User: This is the target, a DUF3168 domain-containing protein: MPATTSGAFRAFLTAQLGPGVPVFRDGPRPGQLLPYVVVQEGTSYTPHPAVNGDYGDPARELVVQELVQVDVVQQARQQAAGAAPSGEDYTLAERVMWLCSQPRITGPGTSHVNGVQLQAAHREPIADNVVRHVITVLVTRTLQHL
User: And this is the starting binder, an antibody Fv with heavy chain (HC) and light chain (LC): VH: DVQLQESGPSLVKPSQTLSLTCSVTGDSITNDIWSWIRKFPGNRLEYMGYVDDEGDTYYNPSLKSRISITRDTSKNQYYLDLNSVTTEDTATYYCANLAGGYWGQGTLVTVSA VL: DIVLTQSPATLSVTPGNSVSLSCRASQSIRNNLHWYQQKSHESPRLLIKYASESLSGIPSRFSGSGSGTDFTLSINSVETEDFGMYFCQQAKEYPITFGGGTKLEIK

Co-folded model of the target and the binder:
Amino acid sequence: MPATTSGAFRAFLTAQLGPGVPVFRDGPRPGQLLPYVVVQEGTSYTPHPAVNGDYGDPARELVVQELVQVDVVQQARQQAAGAAPSGEDYTLAERVMWLCSQPRITGPGTSHVNGVQLQAAHREPIADNVVRHVITVLVTRTLQHL
Amino acid sequence: DVQLQESGPSLVKPSQTLSLTCSVTGDSITNDIWSWIRKFPGNRLEYMGYVDDEGDTYYNPSLKSRISITRDTSKNQYYLDLNSVTTEDTATYYCANLAGGYWGQGTLVTVSA
Amino acid sequence: DIVLTQSPATLSVTPGNSVSLSCRASQSIRNNLHWYQQKSHESPRLLIKYASESLSGIPSRFSGSGSGTDFTLSINSVETEDFGMYFCQQAKEYPITFGGGTKLEIK
Repeated sequence: MPATTSGAFRAFLTAQLGPGVPVFRDGPRPGQLLPYVVVQEGTSYTPHPAVNGDYGDPARELVVQELVQVDVVQQARQQAAGAAPSGEDYTLAERVMWLCSQPRITGPGTSHVNGVQLQAAHREPIADNVVRHVITVLVTRTLQHL
Repeated sequence: DVQLQESGPSLVKPSQTLSLTCSVTGDSITNDIWSWIRKFPGNRLEYMGYVDDEGDTYYNPSLKSRISITRDTSKNQYYLDLNSVTTEDTATYYCANLAGGYWGQGTLVTVSA
Repeated sequence: DIVLTQSPATLSVTPGNSVSLSCRASQSIRNNLHWYQQKSHESPRLLIKYASESLSGIPSRFSGSGSGTDFTLSINSVETEDFGMYFCQQAKEYPITFGGGTKLEIK
């Protein structure tokens, strides 16, 4: 069966970010230490699908686009009250954004992924001393007909 | 506590496939990442690859198309297959959960005619 | 791949004295370095995580320091059970890599 886009991203990021940054699809396990990454199950988004081949051709390919959200969850730097976040607070998020802005990703289930494009990123506090970097990625892929 | 134990043959002929089993107790292999590492004569350690909590794999590019790591969650075991072995694959093989610092005892595999 | 260079290759010490073991990374790994002890015919034993984090069950005479590219494992007042091999491991990226080891032996 074909791999999901979120599954392919999870496997790719797990290998690229290293053993210190676990990557999940269904949220972290209870008690998971920071930092971690969550790849949200994607919502299909195909405003203008393209067809590679004639309509009715059984060998035709549909090129679709999908929005995937990748969350980087980490402890906010503990500095004086009211201090601005340090640049180190952004380093992991920027690494993820860089990895998600390549024409290829590698790993299981990635053969049908044609492109990965960073769409947006923002930072939000989600608890005392915990921040989430919300990264939205546009994935262009071939829809598998089997 | 988490325990890992390697099992498999200690002698393999060149060009054959080296196959090892890691049996895990004290935790489920669907939690965290489970690795294979080998130690060559002369104390050099080489990371071979892993299977993760979802069953996805990573392989060291140095081993490329020769390595396969699989698992059986019903037996709580994961496996190493290394194809087309040569005498340079002679090593002590370890399974490990590196995040927890848990290693098996290691099994020496000798590749010789 | 990130190369870890350990020095010295062998360190001879009289029990009761203190030693320092060096691990140098070929690129910055921040604090993503772990230290292991391995005695003859045993599996590696994790001593220190993330350059300096203590672990339950590890004697307090073991400590780690450093960040970036230069890391040190210190053993204060070496005991006879401490002799053996010591490896560093980077945990920054895959493939995980290990240092060549330092043998700690009785002087």
User: Where does it sit on the target?

Advisor: On a helix carrying Arg10 and the loops beside it. HC Asp52, Asp53, Glu54 and Asp56 all form salt bridges with Arg10, and HC Glu54 also reaches Arg25. LC Tyr94 packs on Ala15, Gly18 and Pro19, and LC Ile96 on Pro19. Binder residues carry an HC or LC label, target residues carry none, and numbering runs straight along each chain. Every structure and outcome here is computed, not measured; no experiment has confirmed any of them.

User: First trial: tyrosine in place of HC Asp52, which salt-bridges Arg10, and aspartate in place of HC Ala99, which has no steady contact. Judge the variant: is binding to the target predicted to drop?

Advisor: No, it is predicted to climb, so this becomes the reference. HC Tyr52 packs on Arg10 and hydrogen-bonds to the backbone of Val23, while HC Asp99 hydrogen-bonds to Gln32. The pose also shifts, bringing HC Asp27 to Arg29. Tyrosine probably helps by adding aromatic surface where acids were already plentiful, but the two changes aren't separated.

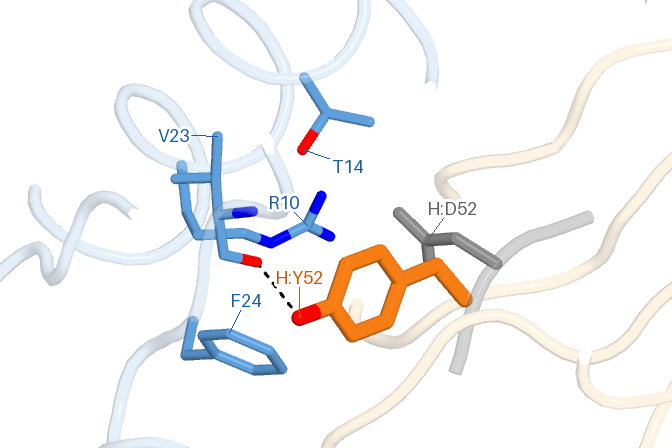
Tyrosine in place of HC Asp52, with the old side chain gray, the new one orange, and target residues Arg10, Thr14, Val23 and Phe24 blue. Each close-up shows one of several predicted models, with close polar atoms joined by dashes; the text follows the consensus of the predictions, so the two can differ.

User: Next, four changes: aspartate in place of HC Tyr52, isoleucine in place of HC Thr57, aspartate in place of LC Asn31 and serine in place of LC Ala91. HC Thr57 and LC Asn31 have no steady contact; LC Ala91 packs on Pro19 and pairs backbone to backbone with Gly20. Is this variant predicted to bind worse than the reference?

Advisor: Yes, far worse, so the reference stays. The model finds no reliable placement, so new contacts can't be read. Losing the tyrosine ring's packing surface may contribute, though any of the four could matter.

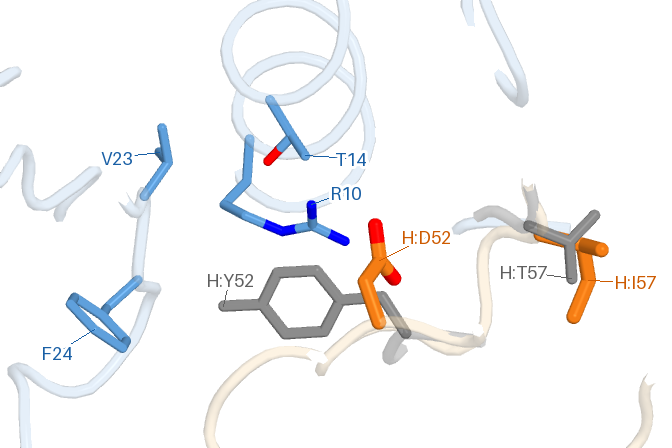
Aspartate in place of HC Tyr52 and isoleucine in place of HC Thr57, laid onto the earlier design's pose near Arg10, Thr14, Val23 and Phe24.

User: Now leucine in place of HC Asp32, aspartate in place of HC Tyr52, alanine in place of HC Asp99 and serine in place of LC Ala91. HC Asp32 salt-bridges Arg29, and HC Asp99 still bonds to Gln32. If we make these changes, do we lose predicted affinity?

Advisor: Yes, predicted affinity falls by a large margin, and the reference is unchanged. Again the modelled complex is too uncertain to interpret. Leucine has no charge to offer Arg29, a plausible cost among several.

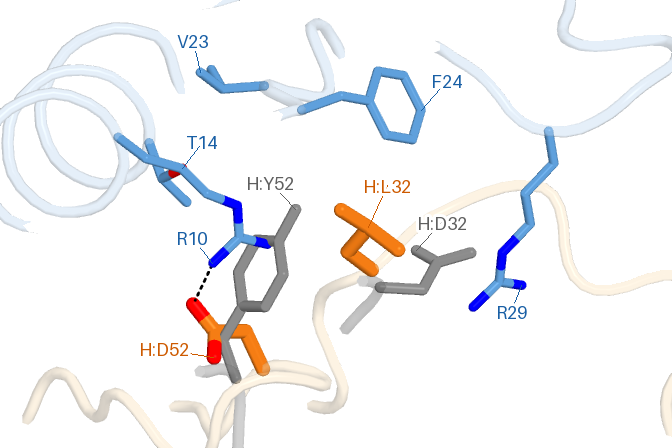
Aspartate in place of HC Tyr52 and leucine in place of HC Asp32, near Arg10, Thr14, Val23, Phe24 and Arg29.

User: I'm deciding whether to order a variant with proline in place of HC Asp27 and asparagine in place of HC Asp32. Both aspartates salt-bridge Arg29. Is it expected to bind better or worse than the reference?

Advisor: Worse, by a large predicted margin; keep the reference. No dependable pose emerges. Both changes remove negative charge facing Arg29, which is the likely problem, but their shares can't be divided.

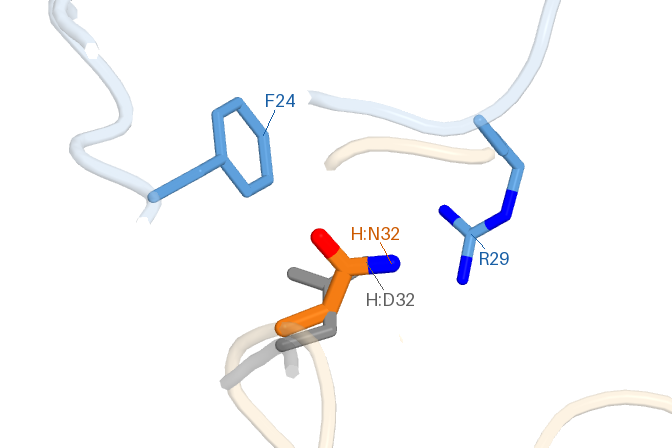
Asparagine in place of HC Asp32, laid onto the earlier design's pose near Phe24 and Arg29.

User: Then arginine in place of HC Asn31, tyrosine in place of HC Ile33, lysine in place of LC Asn32 and threonine in place of LC Glu53. HC Asn31 packs on Phe24 and Asp26 and hydrogen-bonds to the backbone of Arg25 and Gly27. HC Ile33 only grazes Thr14, LC Asn32 grazes Gly20, and LC Glu53 has no steady contact. Judge it: does predicted binding drop?

Advisor: No, it climbs, and this variant becomes the new reference. HC Arg31 salt-bridges Asp26 and Glu41, despite sitting near the like-charged Arg25. HC Tyr33 hydrogen-bonds to Arg10 and Thr14 and packs on both, along with Pro22, Val23 and Phe24. LC Lys32 packs on Gly20; LC Thr53 makes only slight contact with Leu33. The large new tyrosine contact is a likely contributor, though nothing isolates it.

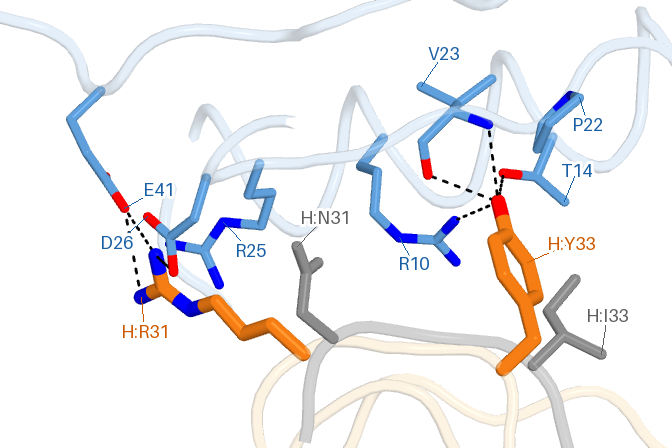
Arginine in place of HC Asn31 and tyrosine in place of HC Ile33, near Arg10, Thr14, Pro22, Val23, Arg25, Asp26 and Glu41.

User: From there, tyrosine in place of HC Asp53, isoleucine in place of HC Thr57, phenylalanine in place of LC Tyr94 and phenylalanine in place of LC Ile96. HC Asp53 now salt-bridges Arg25, HC Thr57 brushes Pro108, LC Tyr94 packs on Thr14, Gly18 and Pro19, and LC Ile96 on Pro19. Is it predicted to bind worse than the reference?

Advisor: Yes, much worse, so nothing carries forward. The interface isn't modelled with confidence. Tyrosine can't replace the charge that HC Asp53 offers Arg25, but the light-chain changes may be just as costly.

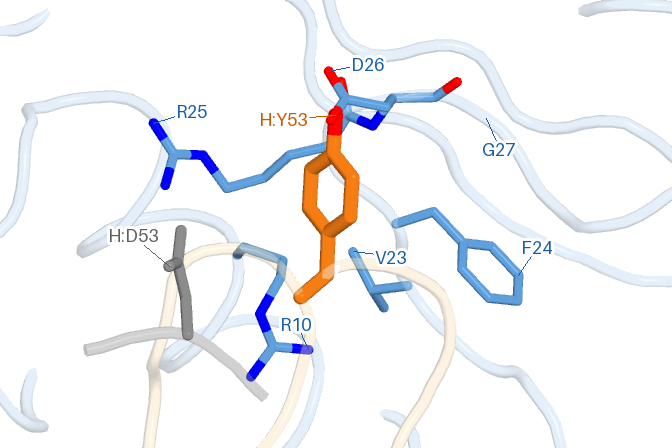
Tyrosine in place of HC Asp53, laid onto the earlier design's pose near Arg10, Val23, Phe24, Arg25, Asp26 and Gly27.

User: What about lysine in place of HC Tyr33, aspartate in place of HC Tyr52, aspartate in place of HC Glu54 and serine in place of LC Ala91? HC Tyr52 now packs on Arg10 and Phe24 and hydrogen-bonds to the backbone of Arg25; HC Glu54 only skims Met1. Do we lose predicted affinity?

Advisor: Yes, a great deal, and the reference holds. This time the contacts are visible. HC Lys33 sits near Arg10, positive beside positive, which probably hurts. HC Asp52 salt-bridges Arg10 and HC Asp54 reaches Arg25, yet those gains don't rescue the prediction. LC Ser91 keeps the old contacts of LC Ala91.

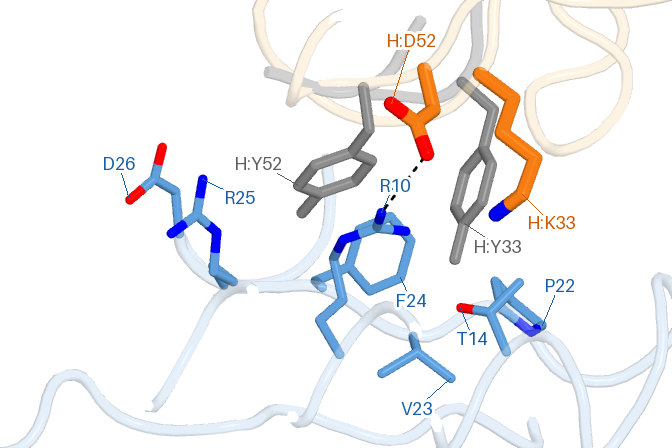
Lysine in place of HC Tyr33 and aspartate in place of HC Tyr52, near Arg10, Thr14, Pro22, Val23, Phe24, Arg25 and Asp26.

User: I'm deciding whether to order alanine in place of HC Asp99, which hydrogen-bonds to Gln32, with leucine in place of LC Lys32, which packs on Gly20. Better or worse than the reference, by prediction?

Advisor: Worse, though not drastically; the reference stays. HC Ala99 packs on Pro22 but can't make the side-chain hydrogen bond to Gln32, a likely loss. LC Leu32 touches Gly20 only lightly, and its share is unknown.

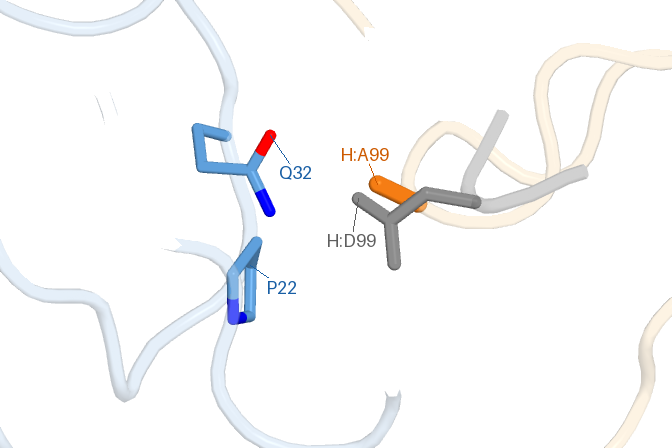
Alanine in place of HC Asp99, near Pro22 and Gln32.

User: Now glutamate in place of HC Asp27, alanine in place of HC Tyr33, leucine in place of HC Asp53 and threonine in place of LC Ala91. The old contacts are as before: Arg29 for HC Asp27, the broad Arg10-to-Phe24 surface for HC Tyr33, Arg25 for HC Asp53, and Pro19 and Gly20 for LC Ala91. Does predicted binding drop?

Advisor: Yes, it drops sharply, leaving the reference in place. No trustworthy pose comes out. Alanine is far too small to fill the space of HC Tyr33, which probably matters, alongside the charge lost at HC Asp53.

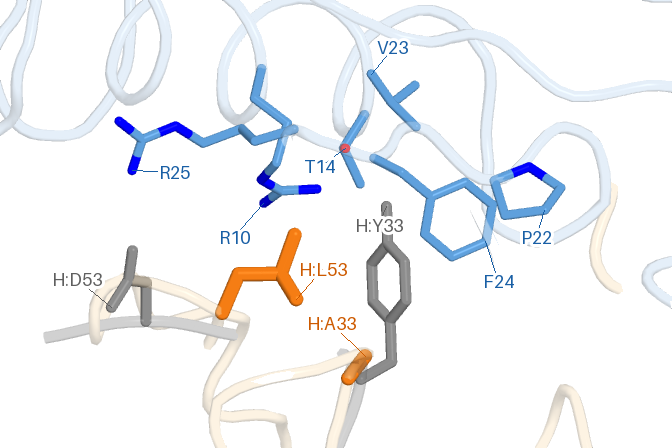
Alanine in place of HC Tyr33 and leucine in place of HC Asp53, laid onto the earlier design's pose near Arg10, Thr14, Pro22, Val23, Phe24 and Arg25.

User: Next, tyrosine in place of HC Asp32, leucine in place of HC Gly55, threonine in place of HC Asp56 and threonine in place of LC Tyr94. HC Asp32 packs on and salt-bridges Arg29, HC Gly55 skims Met1, HC Asp56 salt-bridges Arg10, and LC Tyr94 packs on Thr14, Gly18 and Pro19. Is this predicted to be worse than the reference?

Advisor: Yes, far worse; the reference remains. The new contacts can't be resolved. Two acids that face arginines are gone, a reasonable suspicion rather than a proven cause.

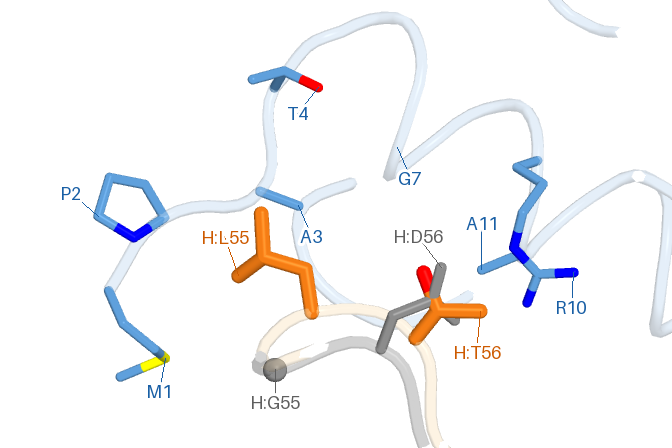
Threonine in place of HC Asp56 and leucine in place of HC Gly55, laid onto the earlier design's pose near Met1, Pro2, Ala3, Thr4, Gly7, Arg10 and Ala11.

User: And asparagine in place of HC Arg31, which salt-bridges Asp26 and Glu41, with aspartate in place of HC Tyr52, which packs on Arg10 and Phe24? Do we lose predicted affinity?

Advisor: Yes, heavily, so the reference is kept. The model settles on no clear interface. Asparagine carries no charge for Asp26 and Glu41, and aspartate has no ring, so either could be responsible.

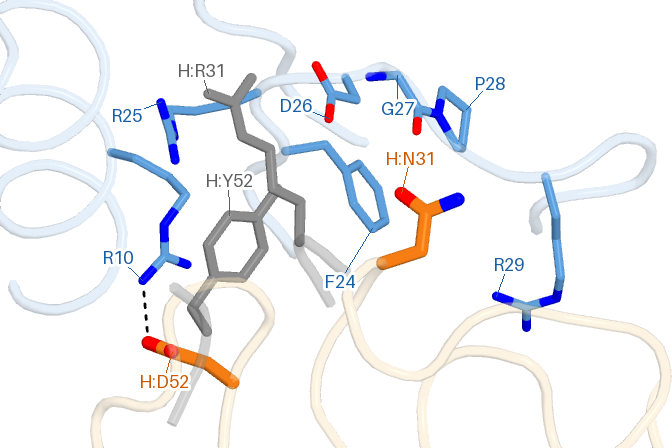
Aspartate in place of HC Tyr52 and asparagine in place of HC Arg31, near Arg10, Phe24, Arg25, Asp26, Gly27, Pro28 and Arg29.

User: Should I order leucine in place of HC Tyr52, asparagine in place of HC Asp99, glutamine in place of LC Asn31 and arginine in place of LC Ile96? LC Asn31 now packs on Gly87, LC Ile96 on Pro19, and HC Asp99 bonds to Gln32. Better or worse than the reference?

Advisor: Worse, by a wide predicted margin; the reference stands. Its pose is unreliable. Leucine is greasy but lacks tyrosine's ring and hydroxyl, and arginine puts charge where LC Ile96 met a proline. Which matters more is unknown.

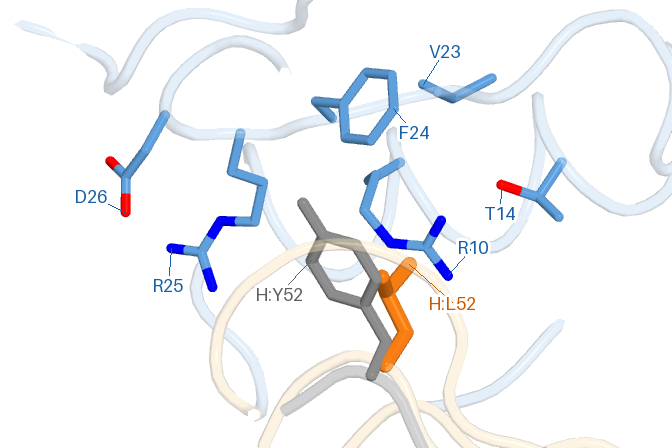
Leucine in place of HC Tyr52, laid onto the earlier design's pose near Arg10, Thr14, Val23, Phe24, Arg25 and Asp26.

User: Try tyrosine in place of HC Asp32, the Arg29 partner, and aspartate in place of HC Tyr52. Does predicted binding drop?

Advisor: Yes, far below the reference, which is retained. HC Tyr32 packs on Phe24 and Arg29 but gives up the salt bridge. HC Asp52 gains one with Arg10, while HC Arg31 loses its packing on Arg25 and HC Tyr33 its packing on Phe24. An extra acid at Arg10 seems a poor trade for lost contacts elsewhere.

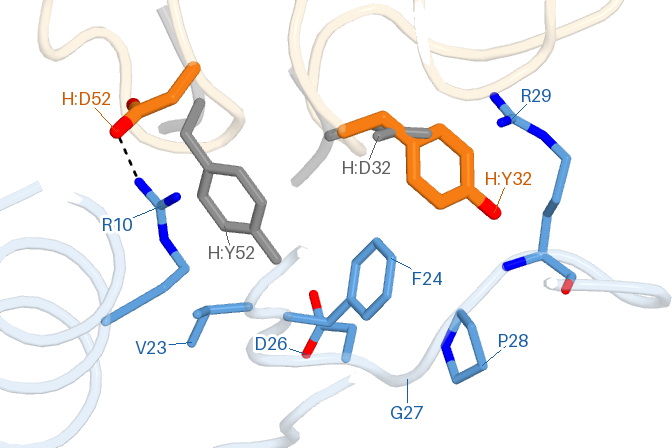
Aspartate in place of HC Tyr52 and tyrosine in place of HC Asp32, near Arg10, Val23, Phe24, Asp26, Gly27, Pro28 and Arg29.

User: Then glutamine in place of HC Tyr52 and proline in place of LC Arg30, which packs on and salt-bridges Asp89. Is it predicted to be worse than the reference?

Advisor: Yes, worse, but less severely; the reference stays. HC Gln52 still packs on Arg10 and hydrogen-bonds to the backbone of Val23, but no longer packs on Phe24. LC Pro30 has no steady contact, and its missing charge for Asp89 is a likely part of the loss.

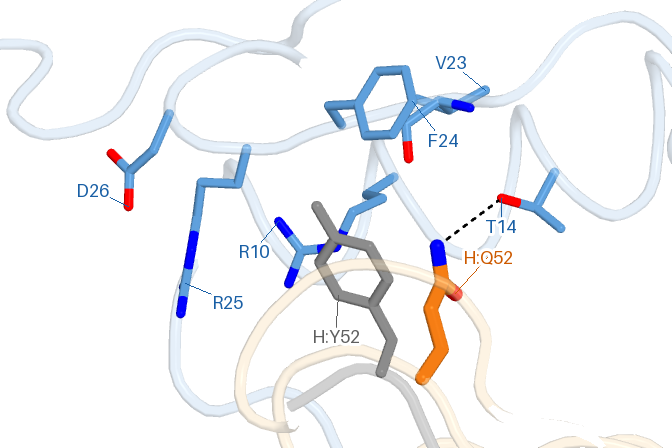
Glutamine in place of HC Tyr52, near Arg10, Thr14, Val23, Phe24, Arg25 and Asp26.

User: Last, tryptophan in place of HC Asp53, tryptophan in place of HC Glu54, valine in place of HC Asp56 and isoleucine in place of LC Lys32. The old partners are Arg25 for HC Asp53, a light touch on Met1 for HC Glu54, Arg10 for HC Asp56 and Gly20 for LC Lys32. Do we lose predicted affinity?

Advisor: Yes, by a large margin, and the reference is unchanged. No confident contacts can be read. Replacing three acids near arginines with uncharged side chains is the likeliest trouble, though the contributions can't be separated.

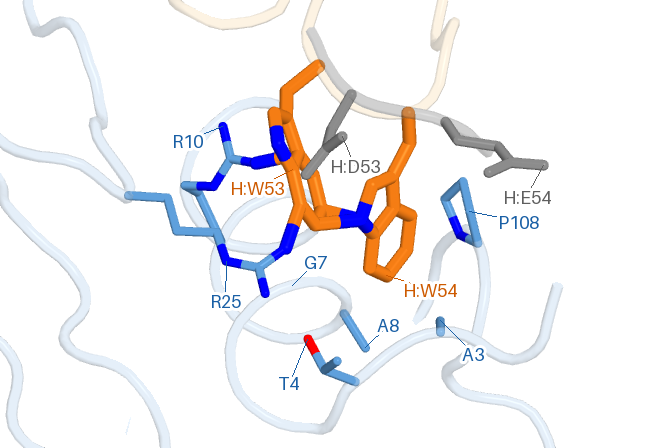
Tryptophan in place of HC Glu54 and tryptophan in place of HC Asp53, near Ala3, Thr4, Gly7, Ala8, Arg10, Arg25 and Pro108.

User: So which design comes out on top?

Advisor: The variant from the fifth trial, which also carries the first trial's changes. It is predicted to bind far better than the start, with a confidently modelled interface.
Final design, HC and LC: VH: DVQLQESGPSLVKPSQTLSLTCSVTGDSITRDYWSWIRKFPGNRLEYMGYVYDEGDTYYNPSLKSRISITRDTSKNQYYLDLNSVTTEDTATYYCANLDGGYWGQGTLVTVSA VL: DIVLTQSPATLSVTPGNSVSLSCRASQSIRNKLHWYQQKSHESPRLLIKYASTSLSGIPSRFSGSGSGTDFTLSINSVETEDFGMYFCQQAKEYPITFGGGTKLEIK

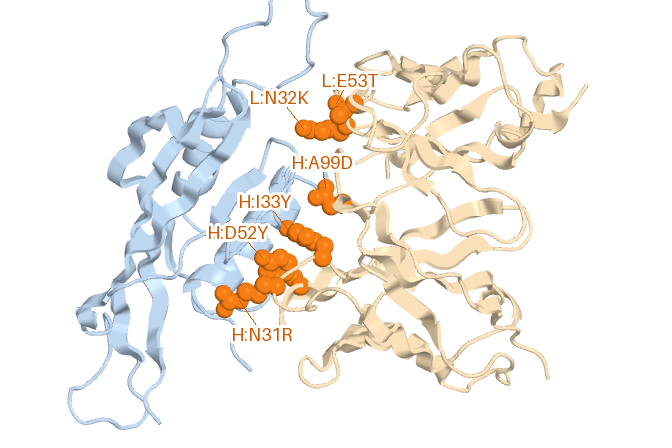
The whole final complex, target pale blue and binder pale orange, with side chains that differ from the start as orange spheres.

User: What does this target want from a binder?

Advisor: The predictions favor large aromatics at the center and acids around them. Tyrosine suits HC 52 and HC 33, where it covers Arg10 and Phe24. Aspartate, leucine and glutamine at 52, and lysine and alanine at 33, all appear in weaker variants, always with other changes.

Keep aspartate at HC 27 and 32 for Arg29, at HC 53 for Arg25, at HC 56 for Arg10, and at HC 99 for Gln32. Arginine suits HC 31, facing Asp26 and Glu41, and LC 30, facing Asp89. On the light chain, keep tyrosine at 94 and isoleucine at 96 against Pro19, small alanine at 91 beside Gly20, and lysine at 32. The evidence for these light-chain choices is weaker, since every test came bundled.

Avoid adding positive charge beside Arg10, swapping the arginine-facing acids for neutral side chains, or giving up the central tyrosines for one more salt bridge.